# Reading a minibinder's interface with BolA-like protein 3

The target, BolA-like protein 3: MFASQTEGELKVTQVLKEKFPRATAIKVTDISGGCGAMYEIKIESEEFKEKRTVQQHQMVNQALKEEIKGMHGLRIFTSVPKH

The starting minibinder, 94 residues long: GLSSIIKKLYKNFNPEPPMDYQIFFIDVIDSFYDAGFMDEEEIEYIAEELQEEFLKIKSFKKLRKIVELIVSGEFDSAKEFWKALKKIIKEAKQ

The two are predicted to dock like this:
């Protein structure tokens, strides 16, 4: 695939896979024009079960605490697998 | 109250990247929920809106001003807080 992920998208994805080993879907998109300043994150994981949406977002923020040092902002979408 | 929760969180607020400002407000509204000032539907709506609003603010100086104005304010309800915050953010984008 020649329309590839940026290095930042790949790095954030790898960290999320490590921190959420039961995640069933992870999609990271640079929404700052490739500058790595802003990301949209879609993540589906059983680890979010029984958590309020804001708590789920806080879990993502904590997982990315080192990567956030280079970020302006995140758009986070979390979900729990239905199965 | 609401203002005391905000000031308590602000006391230890030591931001480095702009994302820390977004995190600060997420922590504020979660604390509002825990104290009974917001219900689950309100906090989910506001959290989603906060993400969208803070992505539009590019200036570190504007982010700092938003926090300082909110910390210095007084609020009788979560709705009043949210209305004030949206107004401050809108003015900061100018």
């Amino acid at each position: 695939m020649f329309a590839s992920q940026t290095e930042g998208e790949l790095k954030v994805t790898q960290v999320l896979k490590e921190k959420f080993p039961r995640a069933t879907a992870i999609k990271v998109t640079d929404i700052s024009g490739g500058c790595g300043a802003m990301y949209e994150i879609k993540i589906e994981s059983e680890e979010f079960k029984e958590k309020r949406t804001v708590q789920q977002h806080q879990m993502v923020n904590q997982a990315l605490k080192e990567e956030i040092k280079g970020m302006h902002g995140l758009r986070i979408f979390t979900s729990v697998p239905k199965h | 109250g609401l203002s005391s929760i905000i000031k308590k969180l602000y006391k230890n607020f030591n931001p480095e990247p702009p994302m820390d400002y977004q995190i600060f407000f997420i922590d504020v509204i979660d604390s509002f929920y825990d104290a009974g000032f917001m219900d689950e539907e309100e906090i989910e709506y506001i959290a989603e809106e906060l993400q969208e609003e803070f992505l539009k603010i590019k200036s570190f100086k504007k982010l700092r001003k938003i926090v300082e104005l909110i910390v210095s304010g007084e609020f009788d309800s979560a709705k009043e807080f949210w209305k004030a915050l949206k107004k401050i953010i809108k003015e900061a984008k100018q």

The target site combines a helical face (including T53, V54, H57, Q58, N61 and I68), strands (M38 and G73 through T78) and loop residues such as R52 and H72. The binder meets it mainly with helices 2 and 3.

Every structure and outcome here is computed; none is measured. Each trial makes a swap in the incumbent, the best design so far, and is judged against it.

## Trial 1: P18V

Up, down or flat: what does P18V do to binding?

Result: Far down, by prediction. Binder P18, early in helix 2, rests against target H72. With valine, the model cannot place the binder reliably, so there are no new contacts to read. Proline's rigid ring may set the backbone shape this end of the helix needs.

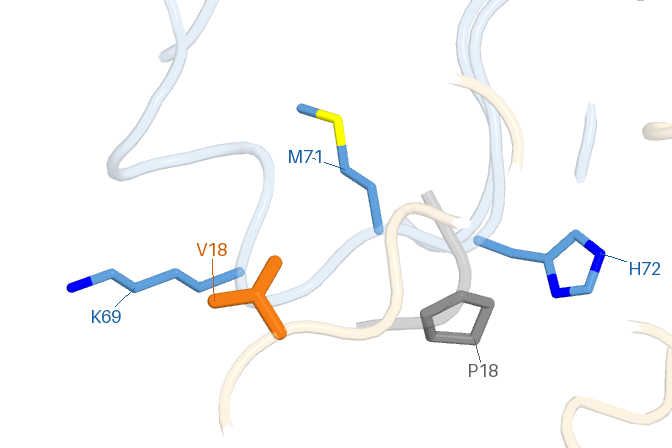
P18V laid onto the incumbent's pose near target K69, M71 and H72, with the old side chain gray, the new one orange and target residues blue. Only one of the repeated predictions is pictured each time, with dashes for its possible hydrogen bonds; the text goes by what most predictions agree on, which may be fewer bonds.

## Trial 2: M19W

What is M19W likely to do to binding?

Result: Likely diminish it greatly. Binder M19, in helix 2, nestles among target I68, H72, G73 and L74, while its backbone hydrogen-bonds to those of target M71 and H72. Tryptophan leaves no trustworthy pose. Its stiff rings probably cannot fit where flexible methionine does.

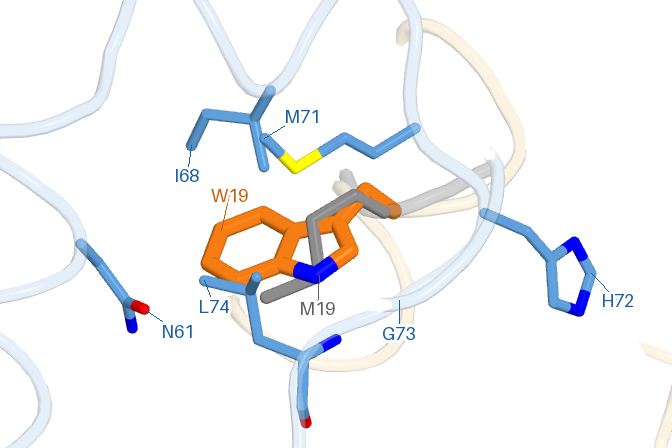
M19W with target N61, I68 and M71 through L74.

## Trial 3: E48Y

Tighter or looser binding after E48Y?

Result: Tighter, the model predicts. Binder E48, in helix 3, has no lasting contact with the target. Tyrosine reaches target T53, H57 and F77, plausibly covering a partly aromatic patch that suits glutamate poorly. This variant becomes the incumbent.

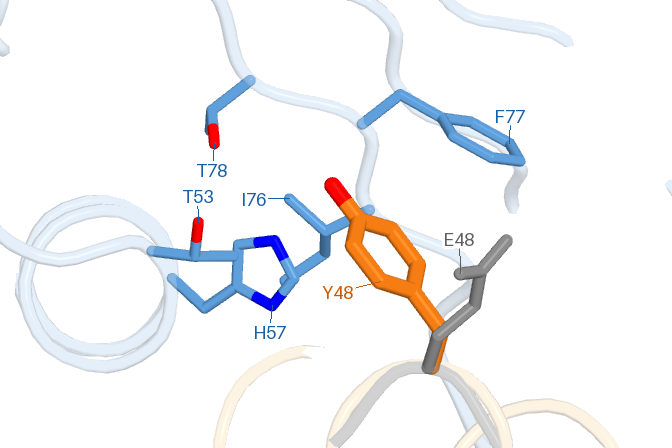
E48Y with target T53, H57, I76, F77 and T78.

## Trial 4: E44Y

Would E44Y hurt how this binder sticks?

Result: Yes, it is predicted to hurt. At binder position 44 in helix 3, glutamate and tyrosine both lie against target T53, and binder Y48 even gains a hydrogen bond to target H57. These contacts do not explain the decline. E44 stays.

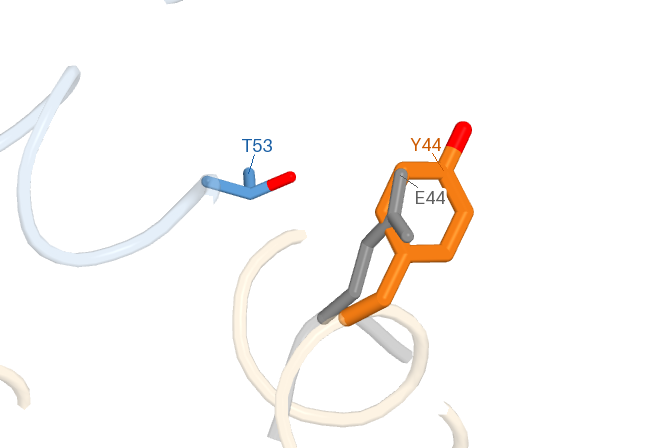
E44Y beside target T53.

## Trial 5: E52G

Does E52G send binding up, down or nowhere?

Result: Sharply down, as modelled. Binder E52, in helix 3, leans on target R75 and forms a salt bridge with it. Glycine loses both interactions and only grazes target H72 and L74.

The pose also shifts. Binder P17 and P18 lose their contacts with target K69 and H72, and binder M19 loses its backbone bond to H72. Binder D20 finds a salt bridge with target K65, but binder E16 approaches the like-charged target E66. The missing anchor and glycine's tendency to loosen helices may both contribute.

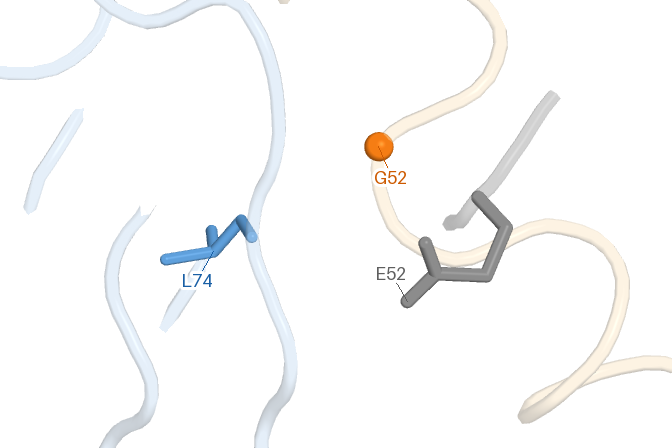
E52G near target L74, with the incumbent laid onto the variant's pose.

## Trial 6: E44M

What effect is E44M likely to have on binding?

Result: Likely a weakening. Methionine only brushes target T53, where glutamate sits snugly, and the backbone bond between binder M19 and target H72 disappears. A greasy side chain seems a poor substitute here.

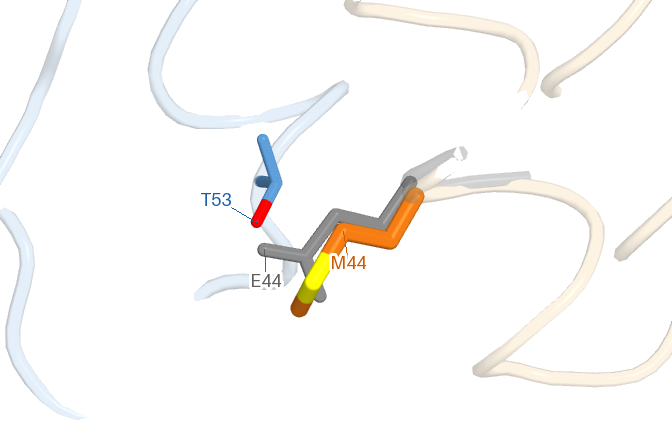
E44M beside target T53.

## Trial 7: E44Q

Is the grip tighter or looser with E44Q?

Result: Looser, by prediction. Glutamine keeps nearly the same shape and still meets target T53. Tyrosine, methionine and glutamine all remove the negative charge, so that charge probably matters, perhaps because the positive target R52 is nearby.

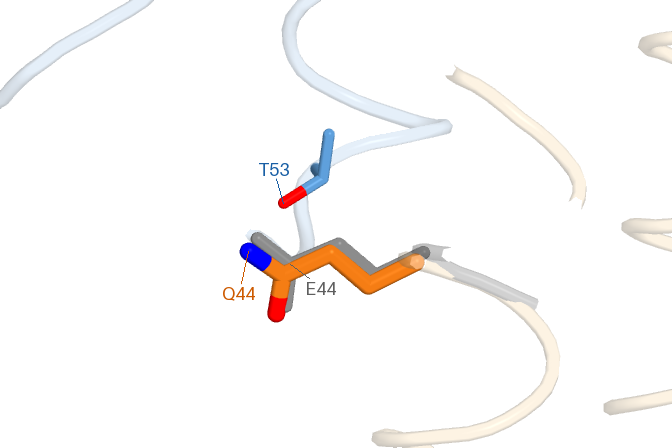
E44Q beside target T53.

## Trial 8: L55A

Would L55A harm binding?

Result: Yes, the predicted harm is large. Binder L55, in helix 3, fits against target M38, G73, L74 and R75. Alanine just skims target M38 and H72, probably leaving a gap where leucine buries nonpolar surface.

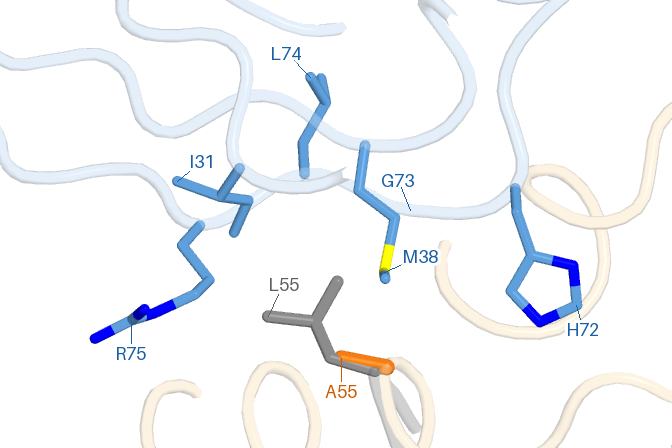
L55A with target I31, M38 and H72 through R75.

## Trial 9: I43E

Up, down or flat for binding with I43E?

Result: Up, according to the model. Binder I43, in helix 3, touches target V54. Glutamate keeps that contact and adds a salt bridge to target R52, which already pairs with binder D30 and D34. Binder Y48 also gains a hydrogen bond to target H57, but it does so with the unfavorable E44Y too, making the salt bridge the likelier explanation. The new incumbent carries I43E/E48Y.

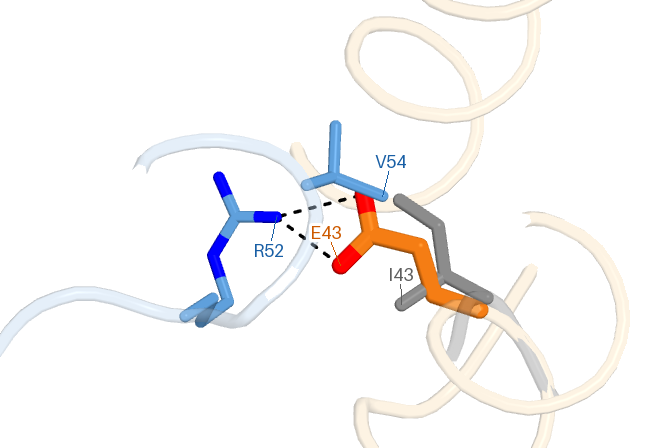
I43E with target R52 and V54.

## Trial 10: I26L

What is I26L likely to do to binding?

Result: Likely next to nothing. Binder I26, in helix 2, contacts target Q58, and leucine extends this to target V54 and H57. The position seems to accept either shape, and I26 stays.

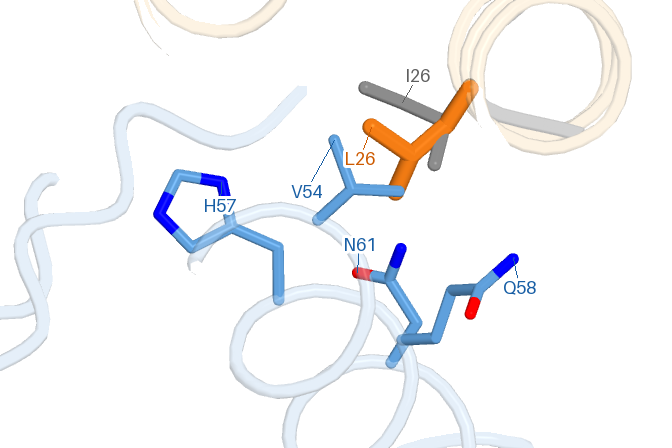
I26L with target V54, H57, Q58 and N61.

## Trial 11: A47M

Tighter or looser after A47M?

Result: Neither, really, in the prediction. Binder A47, in helix 3, scarcely reaches target V54, whereas methionine settles against target T53, V54 and H57. Binder F54 gains a backbone hydrogen bond to target H72, but binder I29 loses target V54 and binder L55 loses target I31. Gains and losses may cancel, and the incumbent stands.

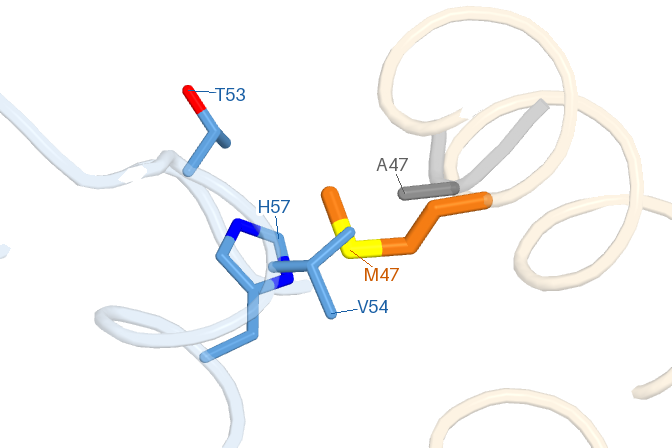
A47M with target T53, V54 and H57.

## Trial 12: D20N

Would D20N hurt the binder's hold?

Result: No, little effect is expected. Binder D20, in helix 2, only grazes target I68, and asparagine makes no persistent contact. Binder M19 picks up contact with target H72. The charge at this fringe position appears dispensable, though the swap is not kept.

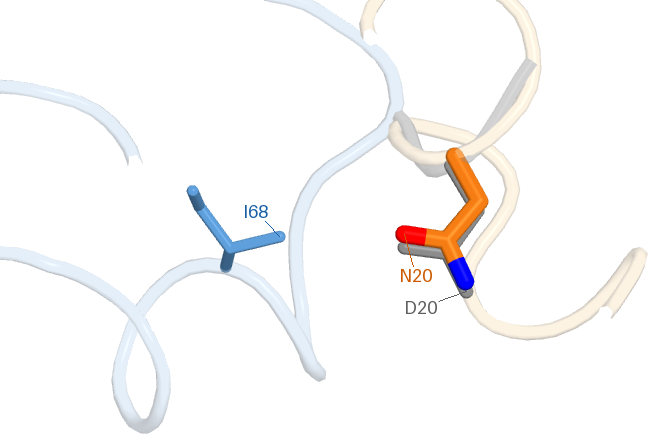
D20N near target I68.

## Trial 13: L55W

Does binding go up, down or stay flat with L55W?

Result: Down, as computed. Tryptophan keeps target M38 and R75 but gives up leucine's contacts with target I31, G73 and L74. The penalty is milder than alanine's. Together, the variants suggest a hollow that needs filling but cannot seat a broad, flat ring.

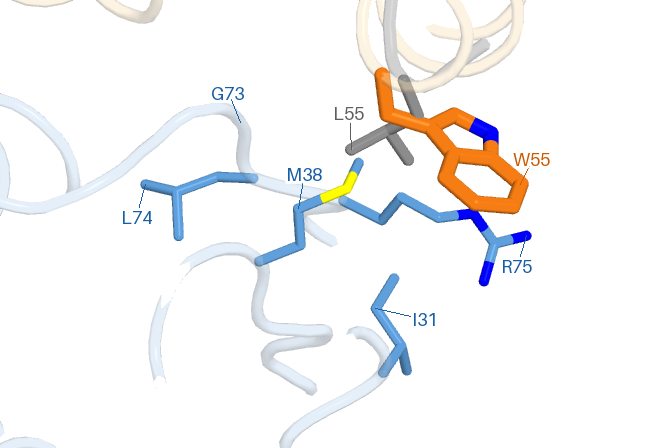
L55W with target I31, M38, G73, L74 and R75.

## Trial 14: I29Y

How is I29Y likely to affect binding?

Result: Likely diminish it. Binder I29, in helix 2, sits against target V54. Tyrosine finds no stable partner on the target, and the incumbent's hydrogen bond from binder E44 to target T53 is lost. The larger ring may disturb this closely fitted corner.

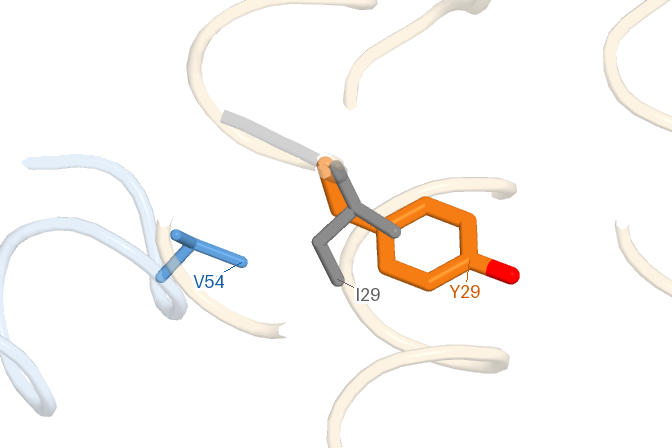
I29Y near target V54.

## Trial 15: Y48L

Does Y48L make binding tighter or looser?

Result: Neither, the model suggests. Leucine gives up tyrosine's packing against target T53, H57 and F77 and its hydrogen bond to H57, only brushing target H57 and I76. This tempers the reading of trial 3: the gain there may owe as much to removing glutamate as to adding a ring. Y48 stays.

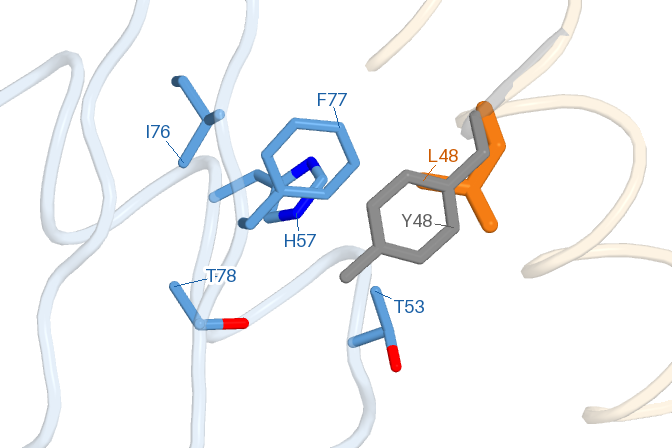
Y48L with target T53, H57, I76, F77 and T78.

## Trial 16: I23R

Would I23R hurt binding?

Result: Yes, a loss is predicted. Binder I23, in helix 2, touches target N61 and I68. Arginine keeps only N61, and binder L55 loses target I31. A long, charged side chain probably makes a poor partner for the nonpolar target I68, so I23 stays.

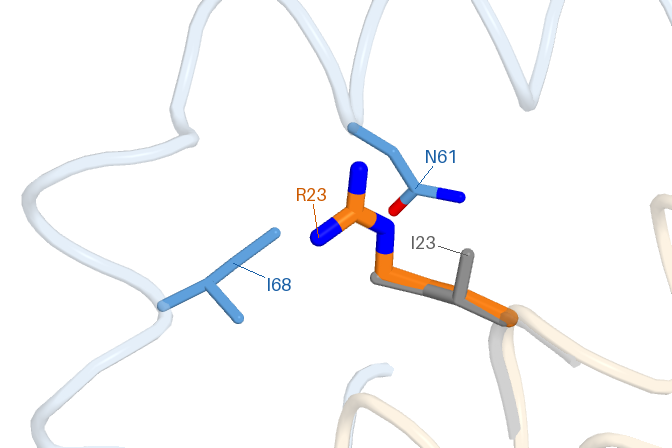
I23R with target N61 and I68.

## What this target wants

The best design overall carries I43E/E48Y. It is predicted to bind far better than the start, with a confidently modelled interface.

Its sequence: GLSSIIKKLYKNFNPEPPMDYQIFFIDVIDSFYDAGFMDEEEEEYIAYELQEEFLKIKSFKKLRKIVELIVSGEFDSAKEFWKALKKIIKEAKQ

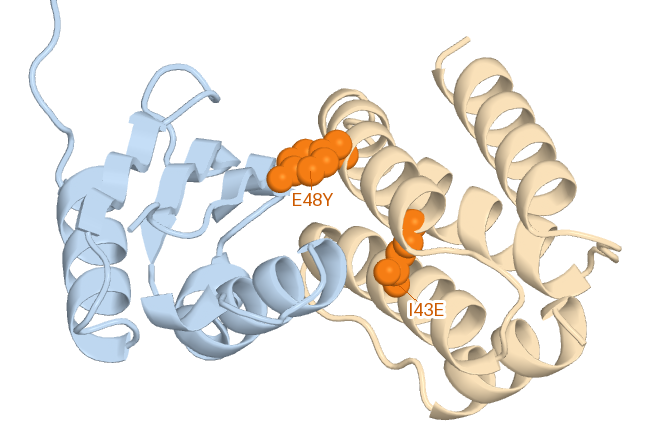
The final complex, with the target pale blue, the binder pale orange and side chains that differ from the start as orange spheres.

The predictions favor acidic partners for the target's arginines. Binder D30, D34 and E43 surround target R52, and binder E52 pairs with target R75. Binder E44, beside target T53, does better than every neutral replacement tried.

They also favor nonpolar side chains of the right size: binder M19 and I23 against target I68, binder I29 against target V54, and binder L55 between target M38 and the G73–R75 strand. Binder P18 appears important beside target H72. Hydrogen bonds from binder M19, Q22, Q51 and I57 line the target's M71–I76 stretch, though no trial tests them in isolation.

Binder position 48 appears to prefer tyrosine or leucine to glutamate, while positions 20, 26 and 47 tolerate the swaps tried. The predictions argue against valine at binder position 18, large aromatics at 19, 29 or 55, arginine at 23, and trimming the side chain at 52 or 55.